# Side-chain substitutions in a minibinder against a hemerythrin-like protein

The target is a hemerythrin-like domain-containing protein from Betaproteobacteria. Its binding site is a largely helical surface that mixes nonpolar and charged side chains.

Target sequence: MNMEWQEKYKIGNADIDASQKALFELSSQIASSDDWMTLRPMIVSLFKHMQTQFELEEALMAQVNFPGAQAHAQDHQNLLARLRDRSMDVGKGHMNKKAIVGVTTDWAHRHVVNQDAELAHYLAAWA

Starting binder, 64 residues: MNYLKYSEKEVRAAADALIAAYEETGSEEARQNIYFLLELLYEFDRDAYRIFLSVLRAHGIYFN

Structure prediction before any mutation:
């Protein structure tokens, strides 16, 4: 299953929607790259970008009193913790690109499709 | 709570393993693994970064 961003993933917030699209693009680049010199800065960027996007989403959820905010933020924490644990795999003598791609795939195909869609539905009713 | 924070125990364990691999092989892969963790810690946990850097320097390993 590819990491292609789709218009239907928009939640209606311009900054978050742009960030989400960029994160899909970065995730796809990581999945298609085999060169460690190229992968290393991309994985650091993935951490930075994912954290920034989740902070934007959490700020919006607080602003609109989204009832699902705690569960949504817990999923953010779980995804970031999985990335953190995979980055420490280098201390075990290897970098597990497949496991990192597993995290970004889970984000793209489960979190975006379920959790972010729930937020998008609430935002559409907010106005 | 900052879920990107690393415990001192985790950092020292990773540093020991990375340094051992680097000292044993001298390989570019071993060097790049050290650079990866350095860059990650610099961005997200400056206390952990300082620990890792101090362990590297104690082993005579310097990156410019």
């Amino acid at each position: 299953m590819n990491m292609e961003w789709q218009e239907k993933y928009k939640i209606g917030n311009a900054d978050i929607d742009a960030s989400q699209k960029a994160l899909f693009e970065l995730s796809s680049q990581i999945a298609s790259s085999d060169d460690w010199m190229t992968l290393r800065p991309m994985i650091v960027s993935l951490f930075k970008h994912m954290q920034t996007q989740f902070e934007l989403e959490e700020a919006l959820m607080a602003q609109v009193n989204f009832p699902g905010a705690q569960a949504h933020a817990q999923d953010h924490q779980n995804l970031l913790a999985r990335l953190r644990d995979r980055s420490m795999d280098v201390g075990k003598g290897h970098m597990n690109k497949k496991a990192i791609v597993g995290v970004t795939t889970d984000w793209a195909h489960r979190h975006v499709v379920n959790q972010d869609a729930e937020l998008a539905h609430y935002l559409a009713a907010w106005a | 709570m900052n879920y990107l924070k690393y415990s001192e125990k985790e950092v020292r364990a990773a540093a020991d393993a990375l340094i051992a691999a680097y000292e044993e092989t001298g390989s570019e892969e071993a060097r790049q693994n050290i650079y990866f963790l350095l860059e990650l810690l610099y961005e997200f946990d400056r206390d952990a970064y300082r620990i890792f850097l101090s362990v590297l320097r104690a082993h005579g390993i310097y990156f410019n």

All structures and binding outcomes described here are computed predictions rather than measurements. Each candidate is made from the template, meaning the best design so far, and compared with it. Substituted positions always belong to the binder.

## Y to W at position 6

Y6, in the binder's opening loop, rests against target R84 and M88 and hydrogen-bonds to S87. The substitution is predicted to enhance affinity greatly, and this candidate becomes the template.

W6 keeps the same partners, while binder E10 loses its salt bridge to target R84. The contacts alone do not explain the gain, though the larger ring may bury more surface.

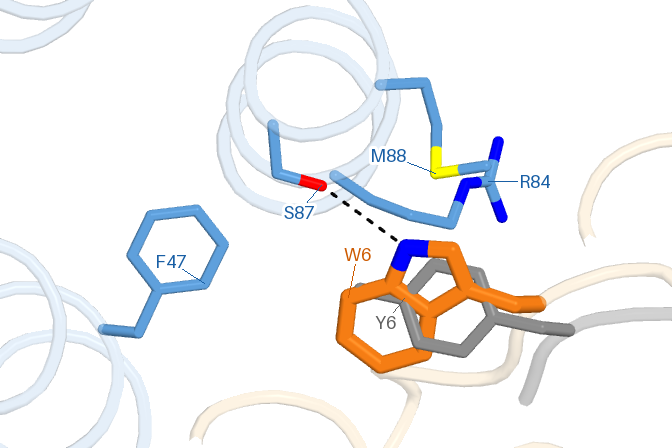
Y to W at position 6, with the old side chain gray, the new one orange, and target F47, R84, S87 and M88 blue. These views use one predicted model apiece and draw its polar contacts as dashes; some don't hold up in repeat predictions, and the text doesn't count them.

## L to V at position 40

L40, in the binder's second helix, touches target V44 and F47. Modelled binding deteriorates relative to the template. V40 reaches only F47, suggesting that valine is too short to fill this nonpolar patch.

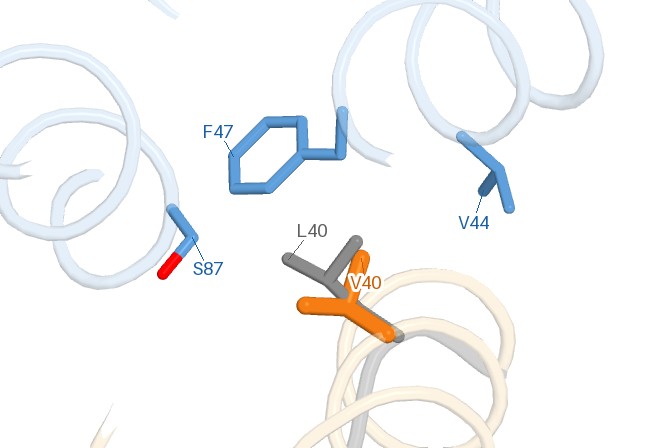
L to V at position 40, with target V44, F47 and S87.

## A to G at position 17 and I to V at position 61

A17, in the first helix, grazes target G91, while loop residue I61 has no lasting target contact. The pair is predicted to help binding, and both substitutions are carried forward.

Neither position gains a partner, but binder W6 now meets target F47, and binder E10 meets target M88. The binder may settle differently, although neither substitution can be credited alone.

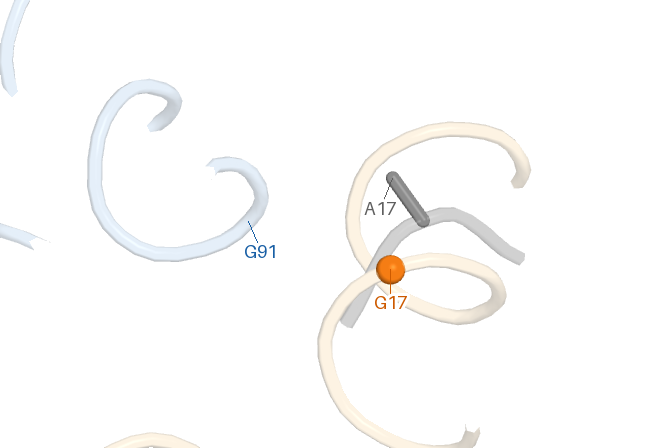
A to G at position 17, with target G91.

## F to L at position 44

F44, in the second helix, lies against target F47, K48 and Q51. The prediction places this candidate about level with the template, which is retained.

L44 keeps F47 and K48, while contacts elsewhere are both gained and lost. A nonpolar side chain without a ring appears sufficient here.

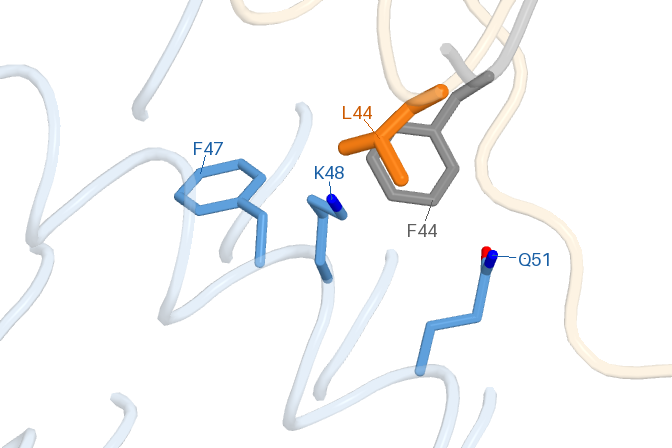
F to L at position 44, with target F47, K48 and Q51.

## F to Q at position 36

F36 projects from the second helix among target W36, R40, I43, V44, S87, V90 and M95. There is reason to expect much weaker binding with glutamine.

Q36 retains only R40, I43 and M95, and binder N33 loses its hydrogen bond to target W36. A flexible polar amide probably fills this largely nonpolar pocket poorly.

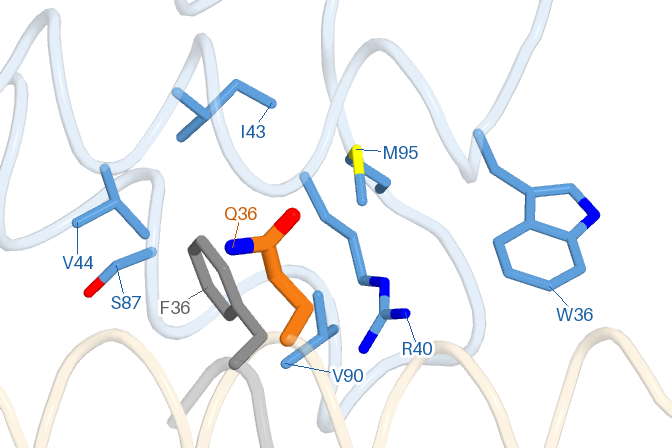
F to Q at position 36, with target W36, R40, I43, V44, V90 and M95.

## N to S at position 33 and E to K at position 43

In the second helix, N33 hydrogen-bonds to target W36 and touches V90, while E43 lies against target K48. The computed verdict is neutral, so the template stands.

S33 keeps V90 but loses the hydrogen bond, K43 touches target V44, and binder L37 picks up target V90. Either the lost contacts matter little or the changes offset one another.

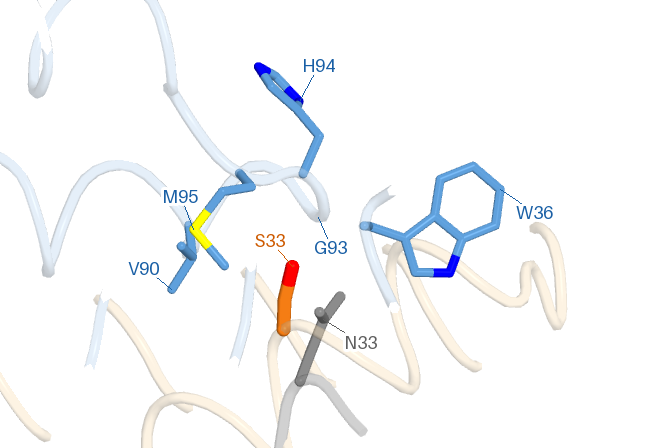
N to S at position 33, with target W36, V90 and M95.

## Y to R at position 3 and L to V at position 18

Loop residue Y3 touches target Q77, and L18 in the first helix covers target V90 and G91. Together the substitutions are roughly neutral for predicted affinity, and the template is unchanged.

R3 forms a salt bridge with target E58, makes a backbone hydrogen bond to Q51 and touches L80. V18 keeps only V90. Losses elsewhere, including the backbone hydrogen bond between binder K5 and target R84, may cancel the gains.

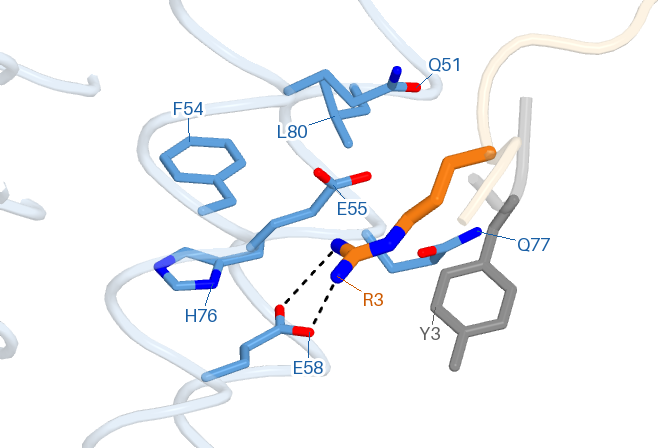
Y to R at position 3, with target Q51, E58, Q77 and L80.

## Y to F at position 3 and F to Y at position 36

Y3 contacts target Q77, and F36 fills the pocket around target I43 and V90. Predicted binding declines against the template.

F3 adds target L80, while Y36 loses target W36 and S87. The pocket may accommodate a hydroxyl poorly, consistent with the glutamine result, but position 3 could also contribute.

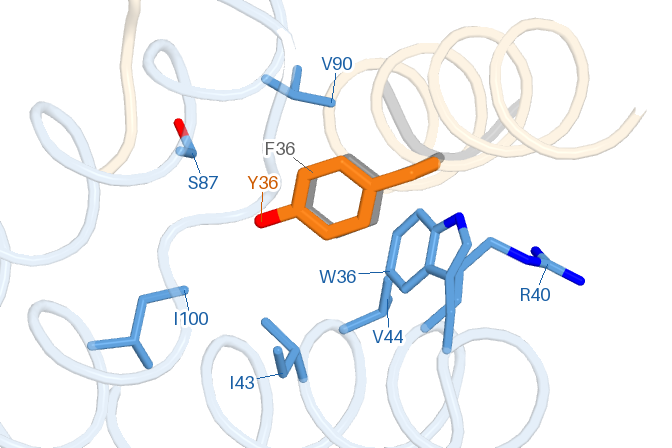
F to Y at position 36, with target W36, R40, I43, V44, S87 and V90.

## K to Y at position 5 and F to D at position 36

The backbone of loop residue K5 hydrogen-bonds to target R84, and F36 occupies its largely nonpolar pocket. In the model, this pair hurts binding severely.

The binder cannot be placed reliably, so its new contacts are unknown. Burying a charged aspartate is a plausible cause, though its effect is not isolated.

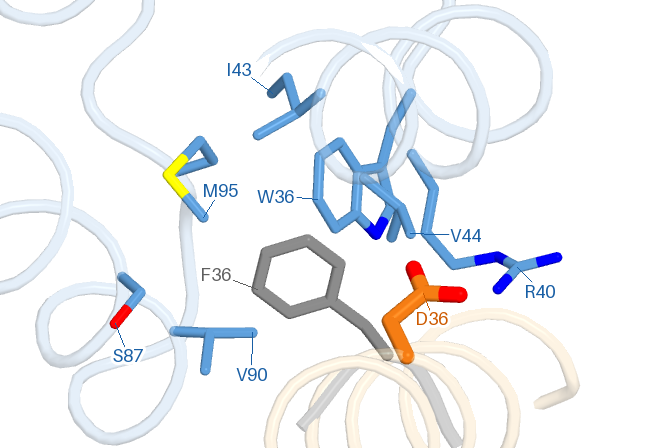
F to D at position 36, overlaid on the template's pose, with target W36, R40, I43, V44, V90 and M95.

## W to Y at position 6

W6 contacts target F47, R84 and M88 and hydrogen-bonds to S87. The prediction puts this reversal far below the template.

Y6 preserves the hydrogen bond but misses F47, and binder E10 leaves target M88. Tryptophan's advantage therefore seems to come from its size and shape.

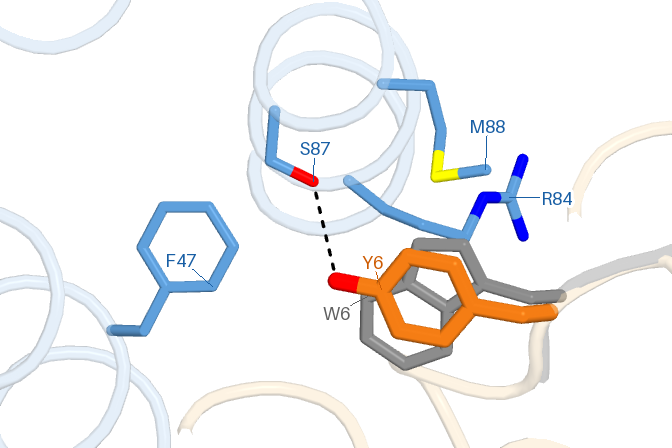
W to Y at position 6, with target F47, R84, S87 and M88.

## V to Y at position 11

V11, in the first helix, only brushes target M88. Tyrosine is expected to make binding much weaker.

No dependable bound arrangement emerges, so contacts cannot explain the loss. The bulky ring might crowd the interface or disturb the binder's own fold.

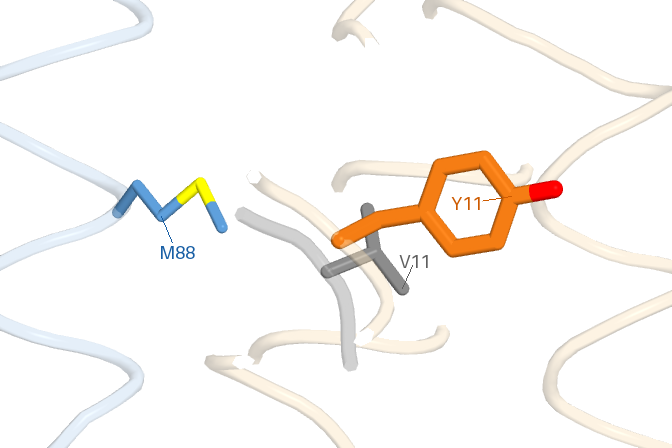
V to Y at position 11, with target M88.

## F to Y at position 44

F44 sits against target F47, K48 and Q51. The computed verdict on tyrosine is a large loss.

Y44 still touches F47 and Q51, and it hydrogen-bonds to the backbone of K48. Since leucine is tolerated, the hydroxyl is the likely problem: fitting it in and stripping away its water may cost more than the new bond repays.

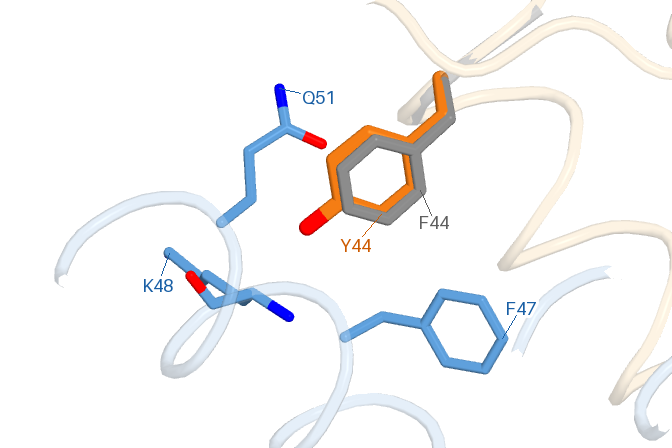
F to Y at position 44, with target F47, K48 and Q51.

## W to F at position 6 and R to V at position 31

W6 engages target F47, R84, S87 and M88, whereas R31 in the second helix has no consistent target partner. The substitutions reduce predicted affinity.

F6 keeps R84 and M88 but loses F47 and the S87 hydrogen bond, and V31 gains no partner. The smaller ring is the likelier cause, although an indirect effect of V31 remains possible.

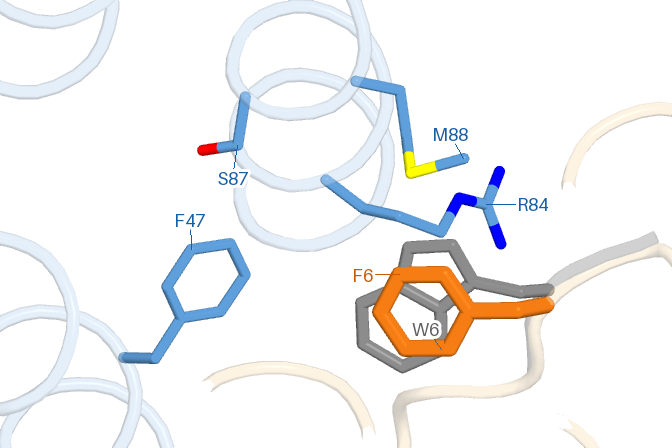
W to F at position 6, with target F47, R84, S87 and M88.

## W to Y at position 6 and L to V at position 40

W6 and L40 both touch target F47, with W6 also meeting R84, S87 and M88. Modelled binding deteriorates sharply.

V40 still reaches F47, but binder Y6 and L4 do not. Each substitution is unfavorable alone, and thinner packing around F47 may contribute to their joint effect.

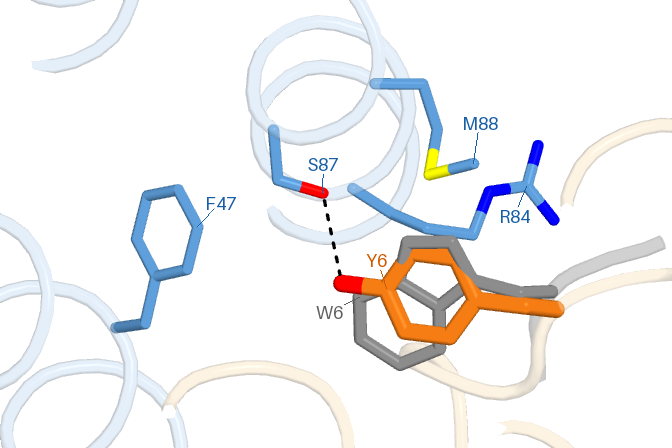
W to Y at position 6, beside target F47, R84, S87 and M88.

## E to D at position 10 and L to V at position 18

In the first helix, E10 touches target M88 and lies near D85, another negative charge. L18 contacts target V90 and G91. The pair is predicted to help binding, and this candidate becomes the template.

D10 leaves M88 but stays near D85, and V18 keeps only V90. Binder W6 loses target F47 but gains a hydrogen bond to the R84 backbone, while binder L37 moves from target M88 to V90. Shorter side chains may allow a better fit, but neither is tested alone.

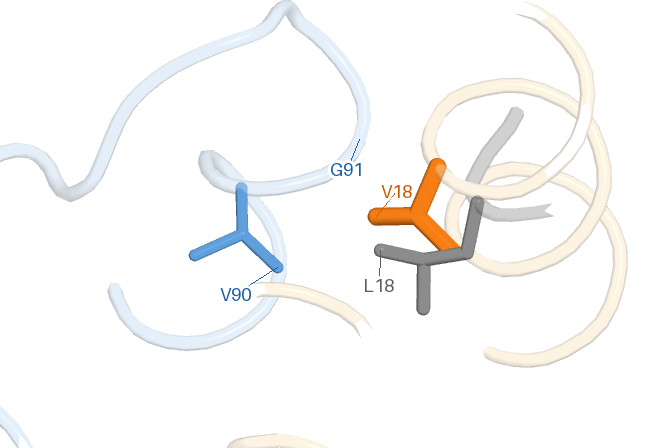
L to V at position 18, with target V90 and G91.

## G to D at position 17 and L to I at position 37

G17 skims target G91, and L37 in the second helix rests on target V90. The prediction places this candidate below the template.

D17 forms a salt bridge with target K92, and I37 meets target M88 and G91. However, the binder shifts, and its W6 loses the hydrogen bonds to target R84 and S87. That disruption probably outweighs the new charge pair.

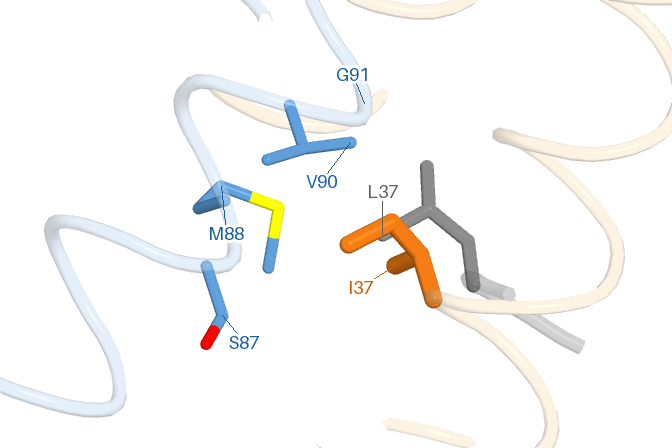
L to I at position 37, with target S87, M88, V90 and G91.

## The final design and what the target favors

The best design combines Y to W at position 6, E to D at 10, A to G at 17, L to V at 18 and I to V at 61. It is predicted to bind far better than the start, with a confidently modelled interface.

Final sequence: MNYLKWSEKDVRAAADGVIAAYEETGSEEARQNIYFLLELLYEFDRDAYRIFLSVLRAHGVYFN

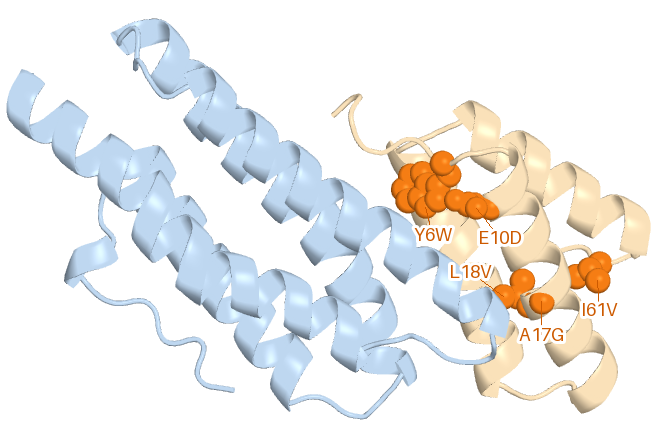
The final complex, with the target pale blue, the binder pale orange and side chains that differ from the start as orange spheres.

The predictions favor two aromatic anchors on the binder: tryptophan at position 6, against target R84, S87 and M88, and phenylalanine at 36, in the pocket around target I43, V44, V90 and M95. Beside target F47, they favor leucine over valine at binder position 40, and either phenylalanine or leucine at 44. Shorter side chains at 10, 17 and 18 are favored only as parts of the combinations tested.

The predictions argue against smaller rings at position 6, polar groups at 36, and tyrosine at 11 or 44. Overall, they favor preserving nonpolar fit and the seating of the anchors over adding hydrogen bonds or salt bridges around them.